# Designing a minibinder against a DUF1330 domain-containing protein

The target is a DUF1330 domain-containing protein from *Tritonibacter litoralis*.

Target sequence: MPVTVMAVTSVNEENPEALSTYLYLTTPLIHQAGGRVVRSYTVKHSLEGGDQAQTVTLIEYPSQDVVDRLFNSSEYAAIRPIREQAFCNYQVSIVE

Starting binder: SNEPEVEIILKLFKNLSEKQAKKYIKKLFYKRGVNDPLISKKMAKNPEFKEKVEKVFKKLEKASKLEEIKEAFRELSKIFDENGFPLAFV

Here is the predicted structure of the unmutated complex.
Amino acid sequence: MPVTVMAVTSVNEENPEALSTYLYLTTPLIHQAGGRVVRSYTVKHSLEGGDQAQTVTLIEYPSQDVVDRLFNSSEYAAIRPIREQAFCNYQVSIVE
Amino acid sequence: SNEPEVEIILKLFKNLSEKQAKKYIKKLFYKRGVNDPLISKKMAKNPEFKEKVEKVFKKLEKASKLEEIKEAFRELSKIFDENGFPLAFV
């Protein structure tokens, strides 16, 4: 059963190189897992809860098993420190 | 279409030299085309995709103004998006 992953992010503008490195390293892993960007949105204005999100991206994967393998992989674990430098805020969830 | 991620990255270019912006674009598009097996396979099967990307990289290498560099970024982002590989913050 296909699953959708939602990434909610705010870019760290003080470290633009970390963002490029993160995207360079993660995008092939997502493609190898069969992930495809379905849609993205820009947060125009926060109504409540503060300004912690800038973009919302929806990625569809063919199954929850591939998502679990990707996010539990040693390759992704090595990327997490760069992710923490690339974004001021980062949340990722499986949604339905 | 294209584009929360494109506009966010273009704003970052104000903090980069022209050399840094060119290197940034090469990392996001050229190195992905070399190191992402799905993109490499798509380019091998679709010479038009590969040719368009190479043409823009030639323009990028000759670019001498920030606006030319930004335009090359927009062109590359569009070409990749049309071929199934939109820039996305994942």
């Amino acid at each position: 059963m296909p699953v959708t992953v939602m990434a909610v992010t705010s870019v760290n503008e003080e470290n633009p190189e970390a963002l490029s490195t993160y995207l360079y390293l993660t995008t092939p892993l997502i493609h190898q897992a069969g992930g495809r960007v379905v849609r993205s949105y820009t947060v125009k204005h926060s109504l409540e809860g503060g300004d912690q999100a800038q973009t919302v991206t929806l990625i569809e994967y063919p199954s929850q098993d591939v998502v679990d393998r990707l996010f539990n992989s040693s390759e992704y674990a090595a990327i997490r420190p760069i992710r923490e430098q690339a974004f001021c805020n980062y949340q990722v969830s499986i949604v339905e | 279409s294209n584009e929360p991620e494109v506009e966010i990255i273009l704003k970052l270019f104000k903090n980069l030299s022209e050399k840094q912006a060119k290197k940034y674009i090469k990392k996001l598009f050229y190195k992905r085309g070399v190191n992402d097996p799905l993109i490499s396979k798509k380019m091998a099967k679709n010479p038009e995709f590969k040719e368009k990307v190479e043409k823009v990289f030639k323009k990028l290498e000759k670019a001498s103004k920030l606006e030319e560099i930004k335009e090359a970024f927009r062109e590359l982002s569009k070409i990749f998006d049309e071929n199934g590989f939109p820039l996305a913050f994942v």

All structures and binding changes here are computed predictions, not measurements.

## I9->V, F89->Y and V90->I

Once I9->V, F89->Y and V90->I are made, the predicted interaction with the target is undermined. Both changes in the binder's C-terminal tail add bulk. Y89 loses the backbone hydrogen bond to target T57, and I90 loses the one to target Y22, suggesting a displaced tail. V9, in helix 1, remains peripheral. The starting design stays the running best, which only a predicted improvement replaces.

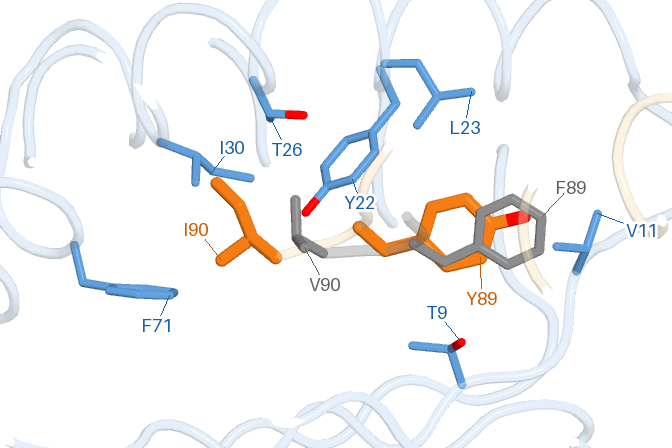
V90->I and F89->Y near target V11, Y22, L23 and I30, with old side chains gray, new ones orange and target residues blue. The close-ups each come from a single predicted structure, whose polar contacts are dashed; only those that persist from model to model count as bonds in the text.

## L16->G and K31->Y

Predicted affinity after L16->G and K31->Y is about unchanged. Binder L16, in a loop, only grazed target P16, so glycine has little to lose. In helix 2, tyrosine lies against target Y24 just as lysine did. Neither change is kept.

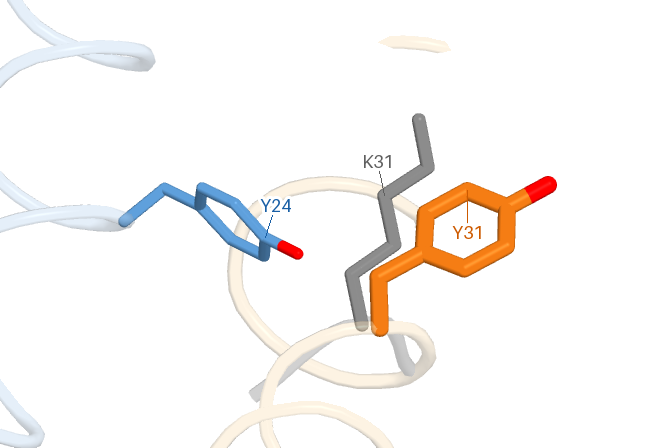
K31->Y beside target Y24.

## L28->Y and R32->W

By the model's reckoning, the variant with L28->Y and R32->W binds more weakly than the running best. These helix 2 positions leave target S20 and Y24, respectively, and both reach target T27. Binder F89 also loses its backbone bond to target T57, so the larger rings may disturb the tail.

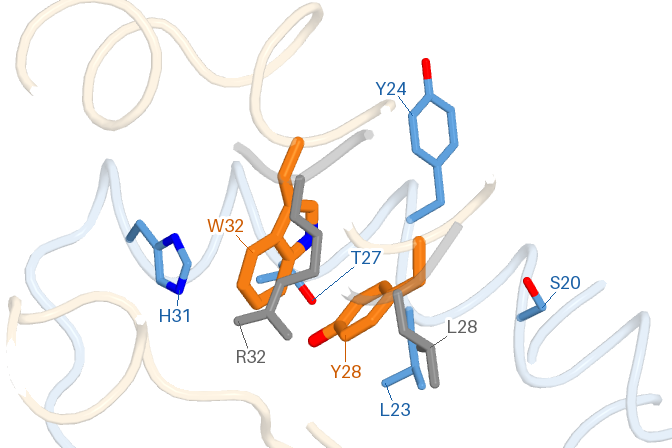
L28->Y and R32->W with target S20, L23, Y24, T27 and H31.

## K27->Y and L28->N

Together, K27->Y and L28->N are a predicted loss for binding. Binder K27 forms a salt bridge with target E17, hydrogen-bonds to T21 and lies along S20, T21 and Y24. Uncharged tyrosine retains only the Y24 contact. Binder N28 trades leucine's packing for a hydrogen bond to target S20, apparently too little compensation.

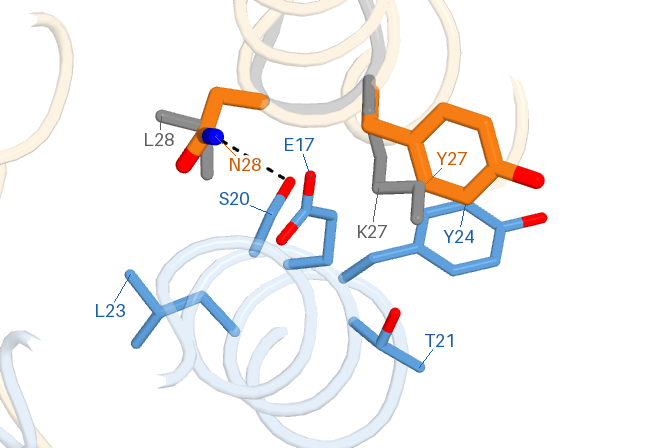
K27->Y and L28->N with target E17, S20, T21, L23 and Y24.

## L12->K, K27->D and D36->E

L12->K, K27->D and D36->E leave the design a much weaker binder in the model. Binder K12 keeps leucine's packing and adds a hydrogen bond to the target's E13 backbone, while binder E36 preserves aspartate's contacts with target P28 and H31. The likeliest culprit is D27, which abandons lysine's network and puts a negative charge near target E17.

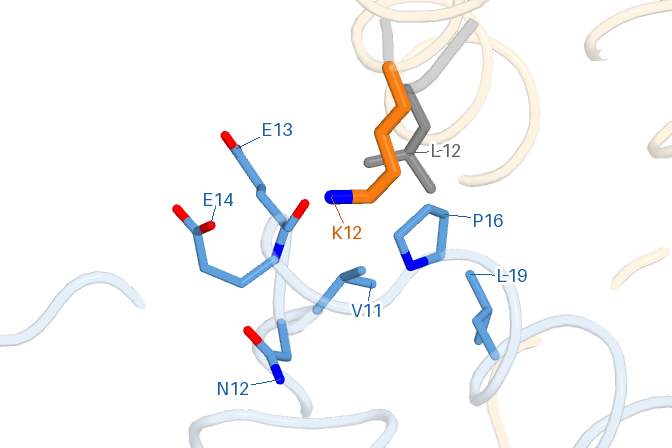
L12->K with target V11, E13, E14 and P16.

## P4->S, I8->Y and D36->S

When introduced into this binder, P4->S, I8->Y and D36->S severely impair predicted binding. The binder adopts a different pose. In helix 1, position 4 leaves target T42 for V37 and V38, and position 8 leaves target V11 and Q54 for V37, S40 and T57. The loop residue S36 has no steady partner. With the whole binder moved, no single change can be blamed.

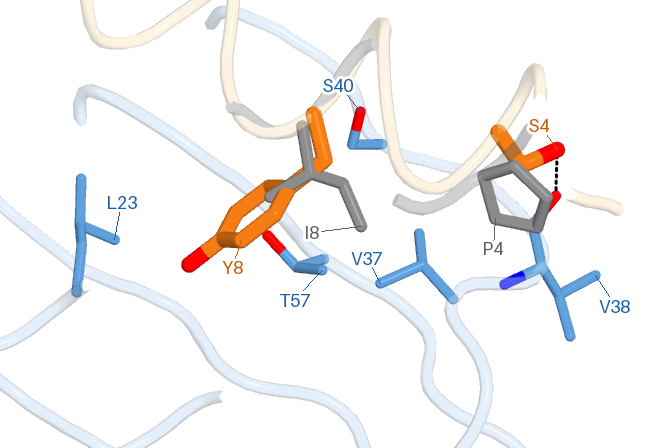
I8->Y and P4->S near target V37, V38, S40 and T57, with the old binder laid onto the new pose.

## Y24->S and A88->N

With Y24->S and A88->N in place, the modelled interaction is badly undermined. Binder Y24, in helix 2, rests on target P16 and S20 and hydrogen-bonds to the P16 backbone; serine is too short to do this. Binder N88 places a polar amide against nonpolar target V37 and I59, and the tail loses backbone bonds to target T57 and Y90.

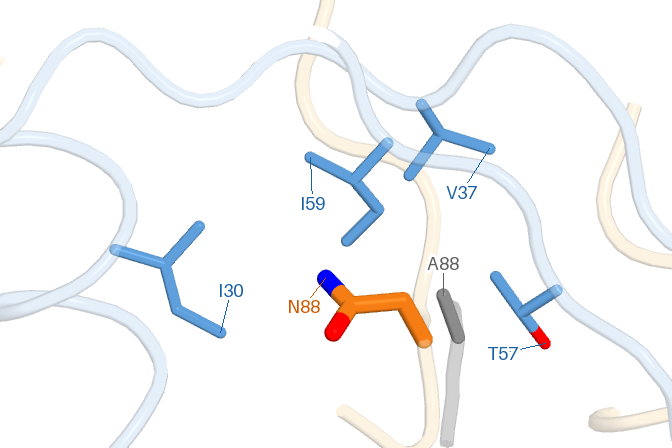
A88->N with target I30, V37, T57 and I59.

## L12->N and Y24->T

Predicted affinity after L12->N and Y24->T is reduced. Binder N12 still meets target P16 but gives up E13. Like serine, threonine at binder position 24 only brushes target S20. Both changes probably leave the region around target P16 less well covered.

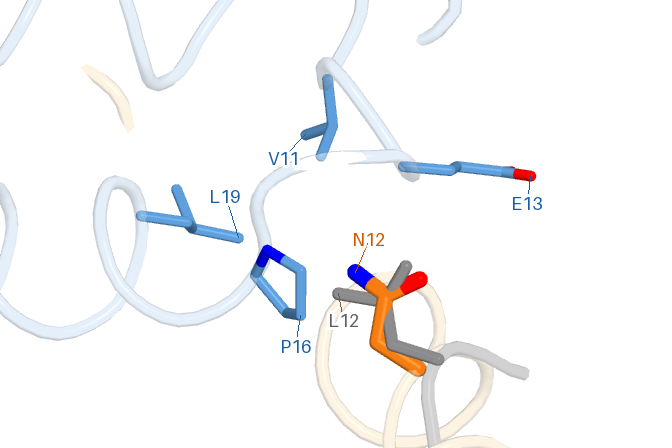
L12->N with target V11, E13, P16 and L19.

## I8->N and D36->N

The model rates the variant with I8->N and D36->N a far weaker binder than the running best. Binder N8 exchanges packing on target V11 and Q54 for a hydrogen bond to T55, and binder N36 loses target H31. Binder F89's backbone bond to target T57 also goes. The new polar contact seems a poor substitute for these losses.

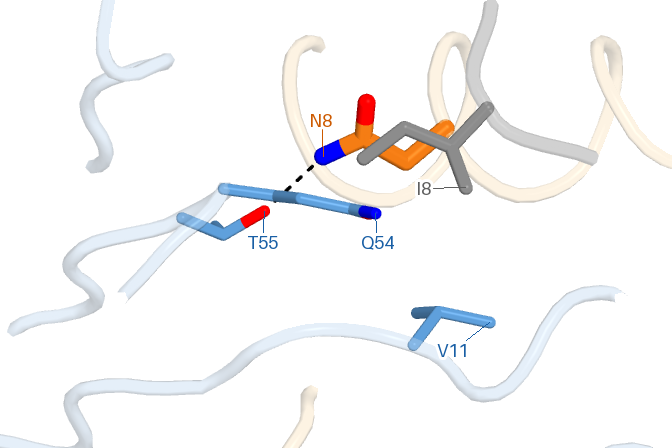
I8->N with target V11, Q54 and T55.

## P4->Y and K27->F

The pair P4->Y and K27->F is a computed loss for binding. Binder Y4 sits against target T42 as proline did, but binder F27 merely skims target Y24. Phenylalanine can form neither lysine's salt bridge nor its hydrogen bond, which probably explains the decline.

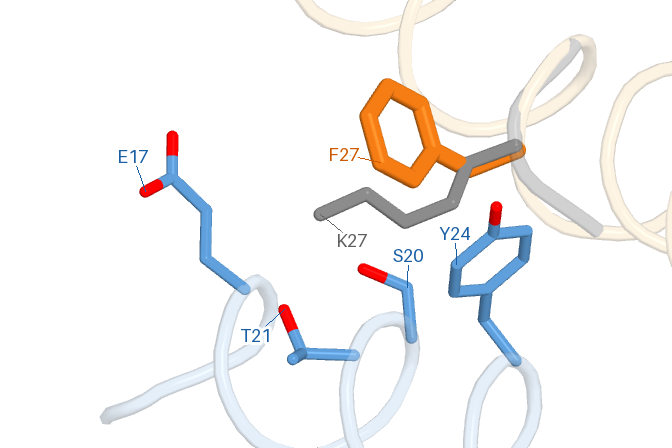
K27->F with target E17, S20, T21 and Y24.

## S1->D, N15->R and V90->A

S1->D, N15->R and V90->A leave the design a stronger predicted binder. At the end of helix 1, N15 hardly reached the target. Arginine forms salt bridges with target E13 and E14, hydrogen-bonds to the E13 backbone and packs on E13 and P16. Its length and charge suit this acidic loop, making it the likeliest contributor.

Binder A90 sheds packing on target I30 and I59 but keeps its backbone bonds to target Y22 and Y90. Binder D1 has no lasting contact. All three changes enter the running best.

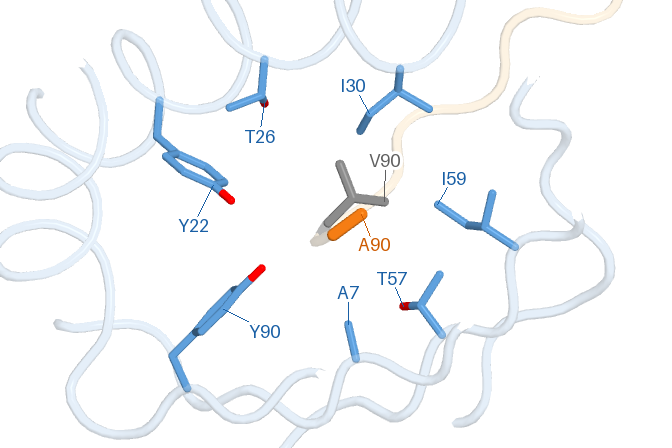
V90->A with target Y22, I30, I59 and Y90.

## F85->Y and A90->I

Introducing F85->Y and A90->I impairs predicted binding. Binder Y85 keeps the contact with target H31, and binder I90 restores packing on target I30 and I59. However, binder F89 loses its backbone bond to target T57. As with the earlier isoleucine here, extra bulk may unsettle the tail.

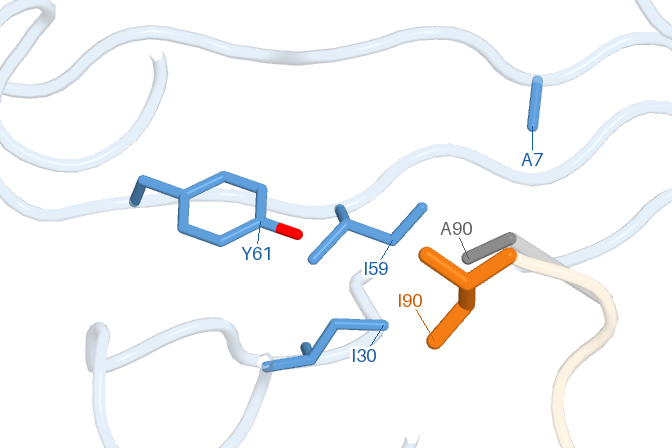
A90->I with target A7, I30, I59 and Y61.

## K27->I and F89->K

Once K27->I and F89->K are made, the predicted interaction is greatly weakened. The model cannot place this binder reliably, so its contacts are unknown. Plausibly, it suffers both from losing the charge that pairs with target E17 and from putting lysine into the nonpolar patch of target V11, L19, L23 and F87.

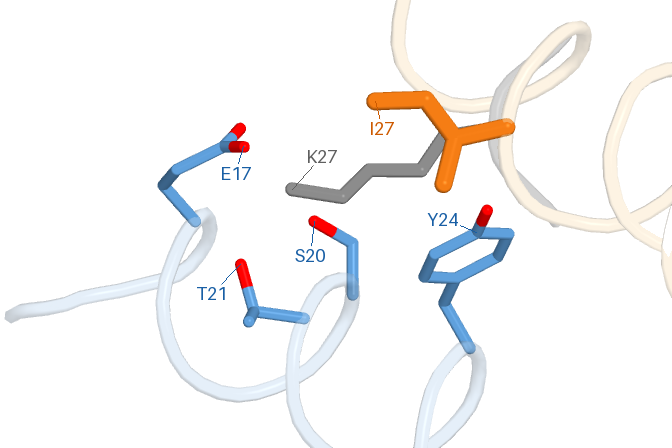
K27->I near target E17, S20, T21 and Y24, with the variant laid onto the earlier design's pose.

## E5->Y and L16->V

Modelled affinity after E5->Y and L16->V is lower. Binder E5 hydrogen-bonds to S40 and T57 on the target's sheet; tyrosine keeps the T57 bond but only packs against S40 and T55. The shorter binder V16 draws back from target P16, and binder Y24 loses its hydrogen bond to that proline's backbone. Either change could be responsible.

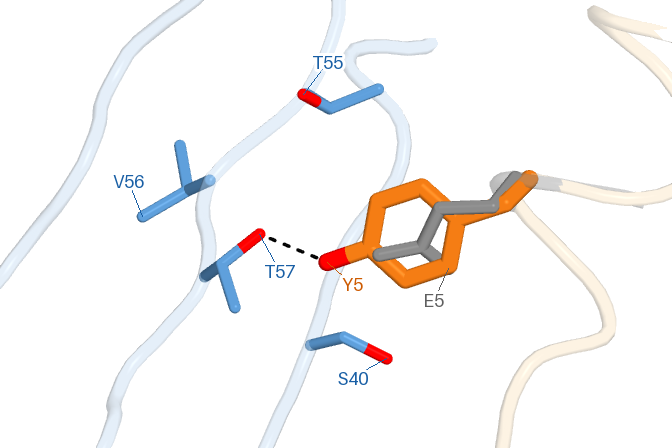
E5->Y with target S40, T55 and T57.

## I8->F, R32->E and A90->S

By the model's reckoning, I8->F, R32->E and A90->S give a weaker binder than the running best. Binder F8 keeps isoleucine's partners and adds target A53, E32 loses an already marginal contact, and S90 retains its backbone bonds. Binder L16 slips off target P16, but these small shifts do not clearly explain the result.

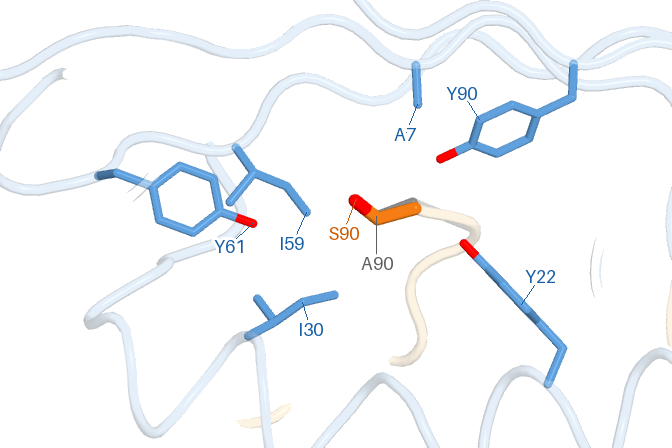
A90->S with target Y22, I30, I59 and Y90.

## K27->R, F85->M and A90->R

K27->R, F85->M and A90->R amount to a large predicted loss for binding. Binder R27 hydrogen-bonds to target S20 and T21 but misses E17 and Y24, so positive charge alone appears insufficient. Binder M85 still meets target H31. Binder R90 gains a hydrogen bond to target T27, yet brings a bulky, charged group against nonpolar I30 and I59, which may be costly.

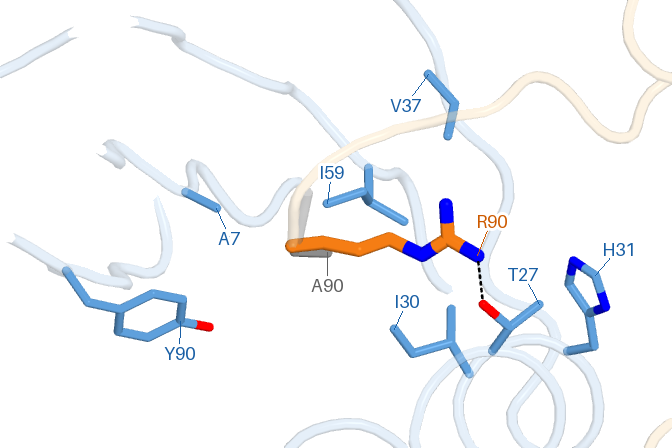
A90->R with target T27, I30, I59 and Y90.

## R15->N and Y24->L

R15->N and Y24->L leave the design a weaker binder in the prediction. Returning binder position 15 to asparagine erases its contacts with target E13, E14 and P16. Binder L24 still packs on target P16 and S20 but has no hydroxyl to bond with their backbone. This fits a role for both arginine and tyrosine without separating them.

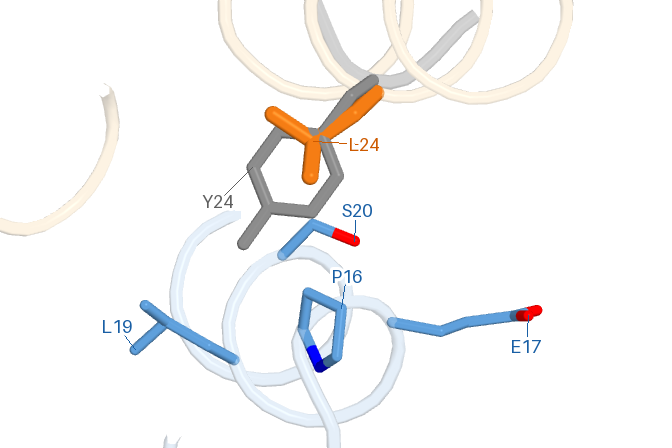
Y24->L with target P16, E17, L19 and S20.

## P86->G and A88->V

When introduced together, P86->G and A88->V improve predicted binding. Binder A88 was only loosely in contact. Valine nestles against target I30, H31, V37 and I59, and its backbone hydrogen-bonds to T27. Binder G86 gives up proline's packing on target V37 for a backbone bond to H31, although binder D36 loses its own bond to that histidine.

Glycine's flexibility may help valine settle into this largely nonpolar patch. Both changes join the running best.

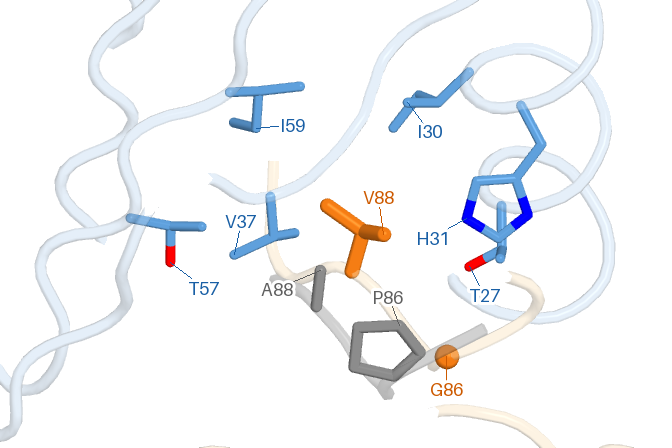
A88->V and P86->G with target T27, I30, H31, V37 and I59.

## D36->S and G86->A

After D36->S and G86->A, the computed interaction is weakened. Binder S36 no longer reaches target P28. A86 keeps its backbone bond to target H31, but binder V88 loses its bond to target T27 and its packing on H31. Alanine may restrict the tail's shape, though the serine could also contribute.

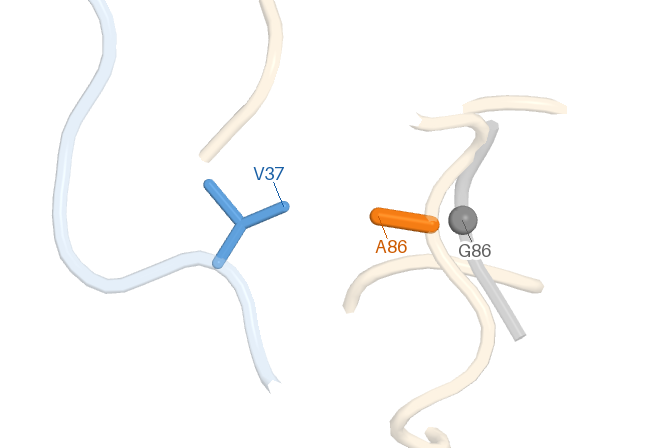
G86->A beside target V37.

## The final design

The best design overall carries S1->D, N15->R, P86->G, A88->V and V90->A. It has a confidently modelled interface and is predicted to bind better than the starting design.

Final binder: DNEPEVEIILKLFKRLSEKQAKKYIKKLFYKRGVNDPLISKKMAKNPEFKEKVEKVFKKLEKASKLEEIKEAFRELSKIFDENGFGLVFA

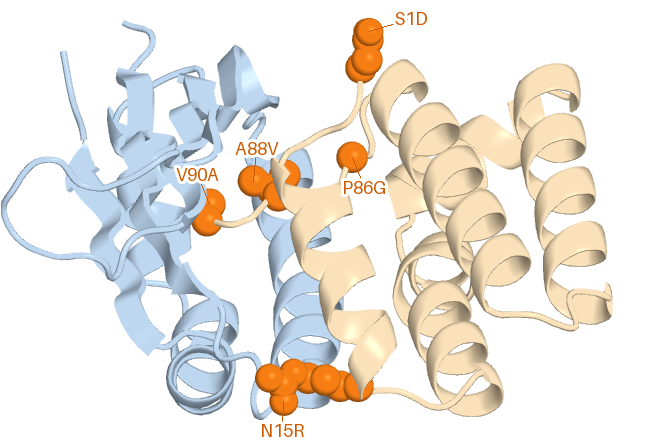
The final complex, with the target pale blue, the binder pale orange and side chains that differ from the start as orange spheres.

## What this target wants

Because every variant combines changes, preferences at individual positions are inferences.

The predictions favor long, positive side chains facing the target's acidic residues: binder R15 near E13 and E14, and binder K27 near E17. Every variant replacing K27 fares worse, even with arginine. Binder Y24 offers both a ring to cover target P16 and S20 and a hydroxyl to bond with their backbone.

Along helix 1, they favor E5 for hydrogen bonds to target S40 and T57, with nonpolar I8 and L12 against target V11 and P16. Binder L28 and D36 are best retained, whereas position 31 tolerates tyrosine.

In the tail, they favor flexible G86, compact nonpolar V88 against target I30, V37 and I59, aromatic F89 against target V11 and L23, and small A90. They argue against polar side chains at binder positions 88 and 89, bulk at 90, large rings at 28 and 32 together, and extra contacts bought at the expense of the tail's backbone hydrogen bonds.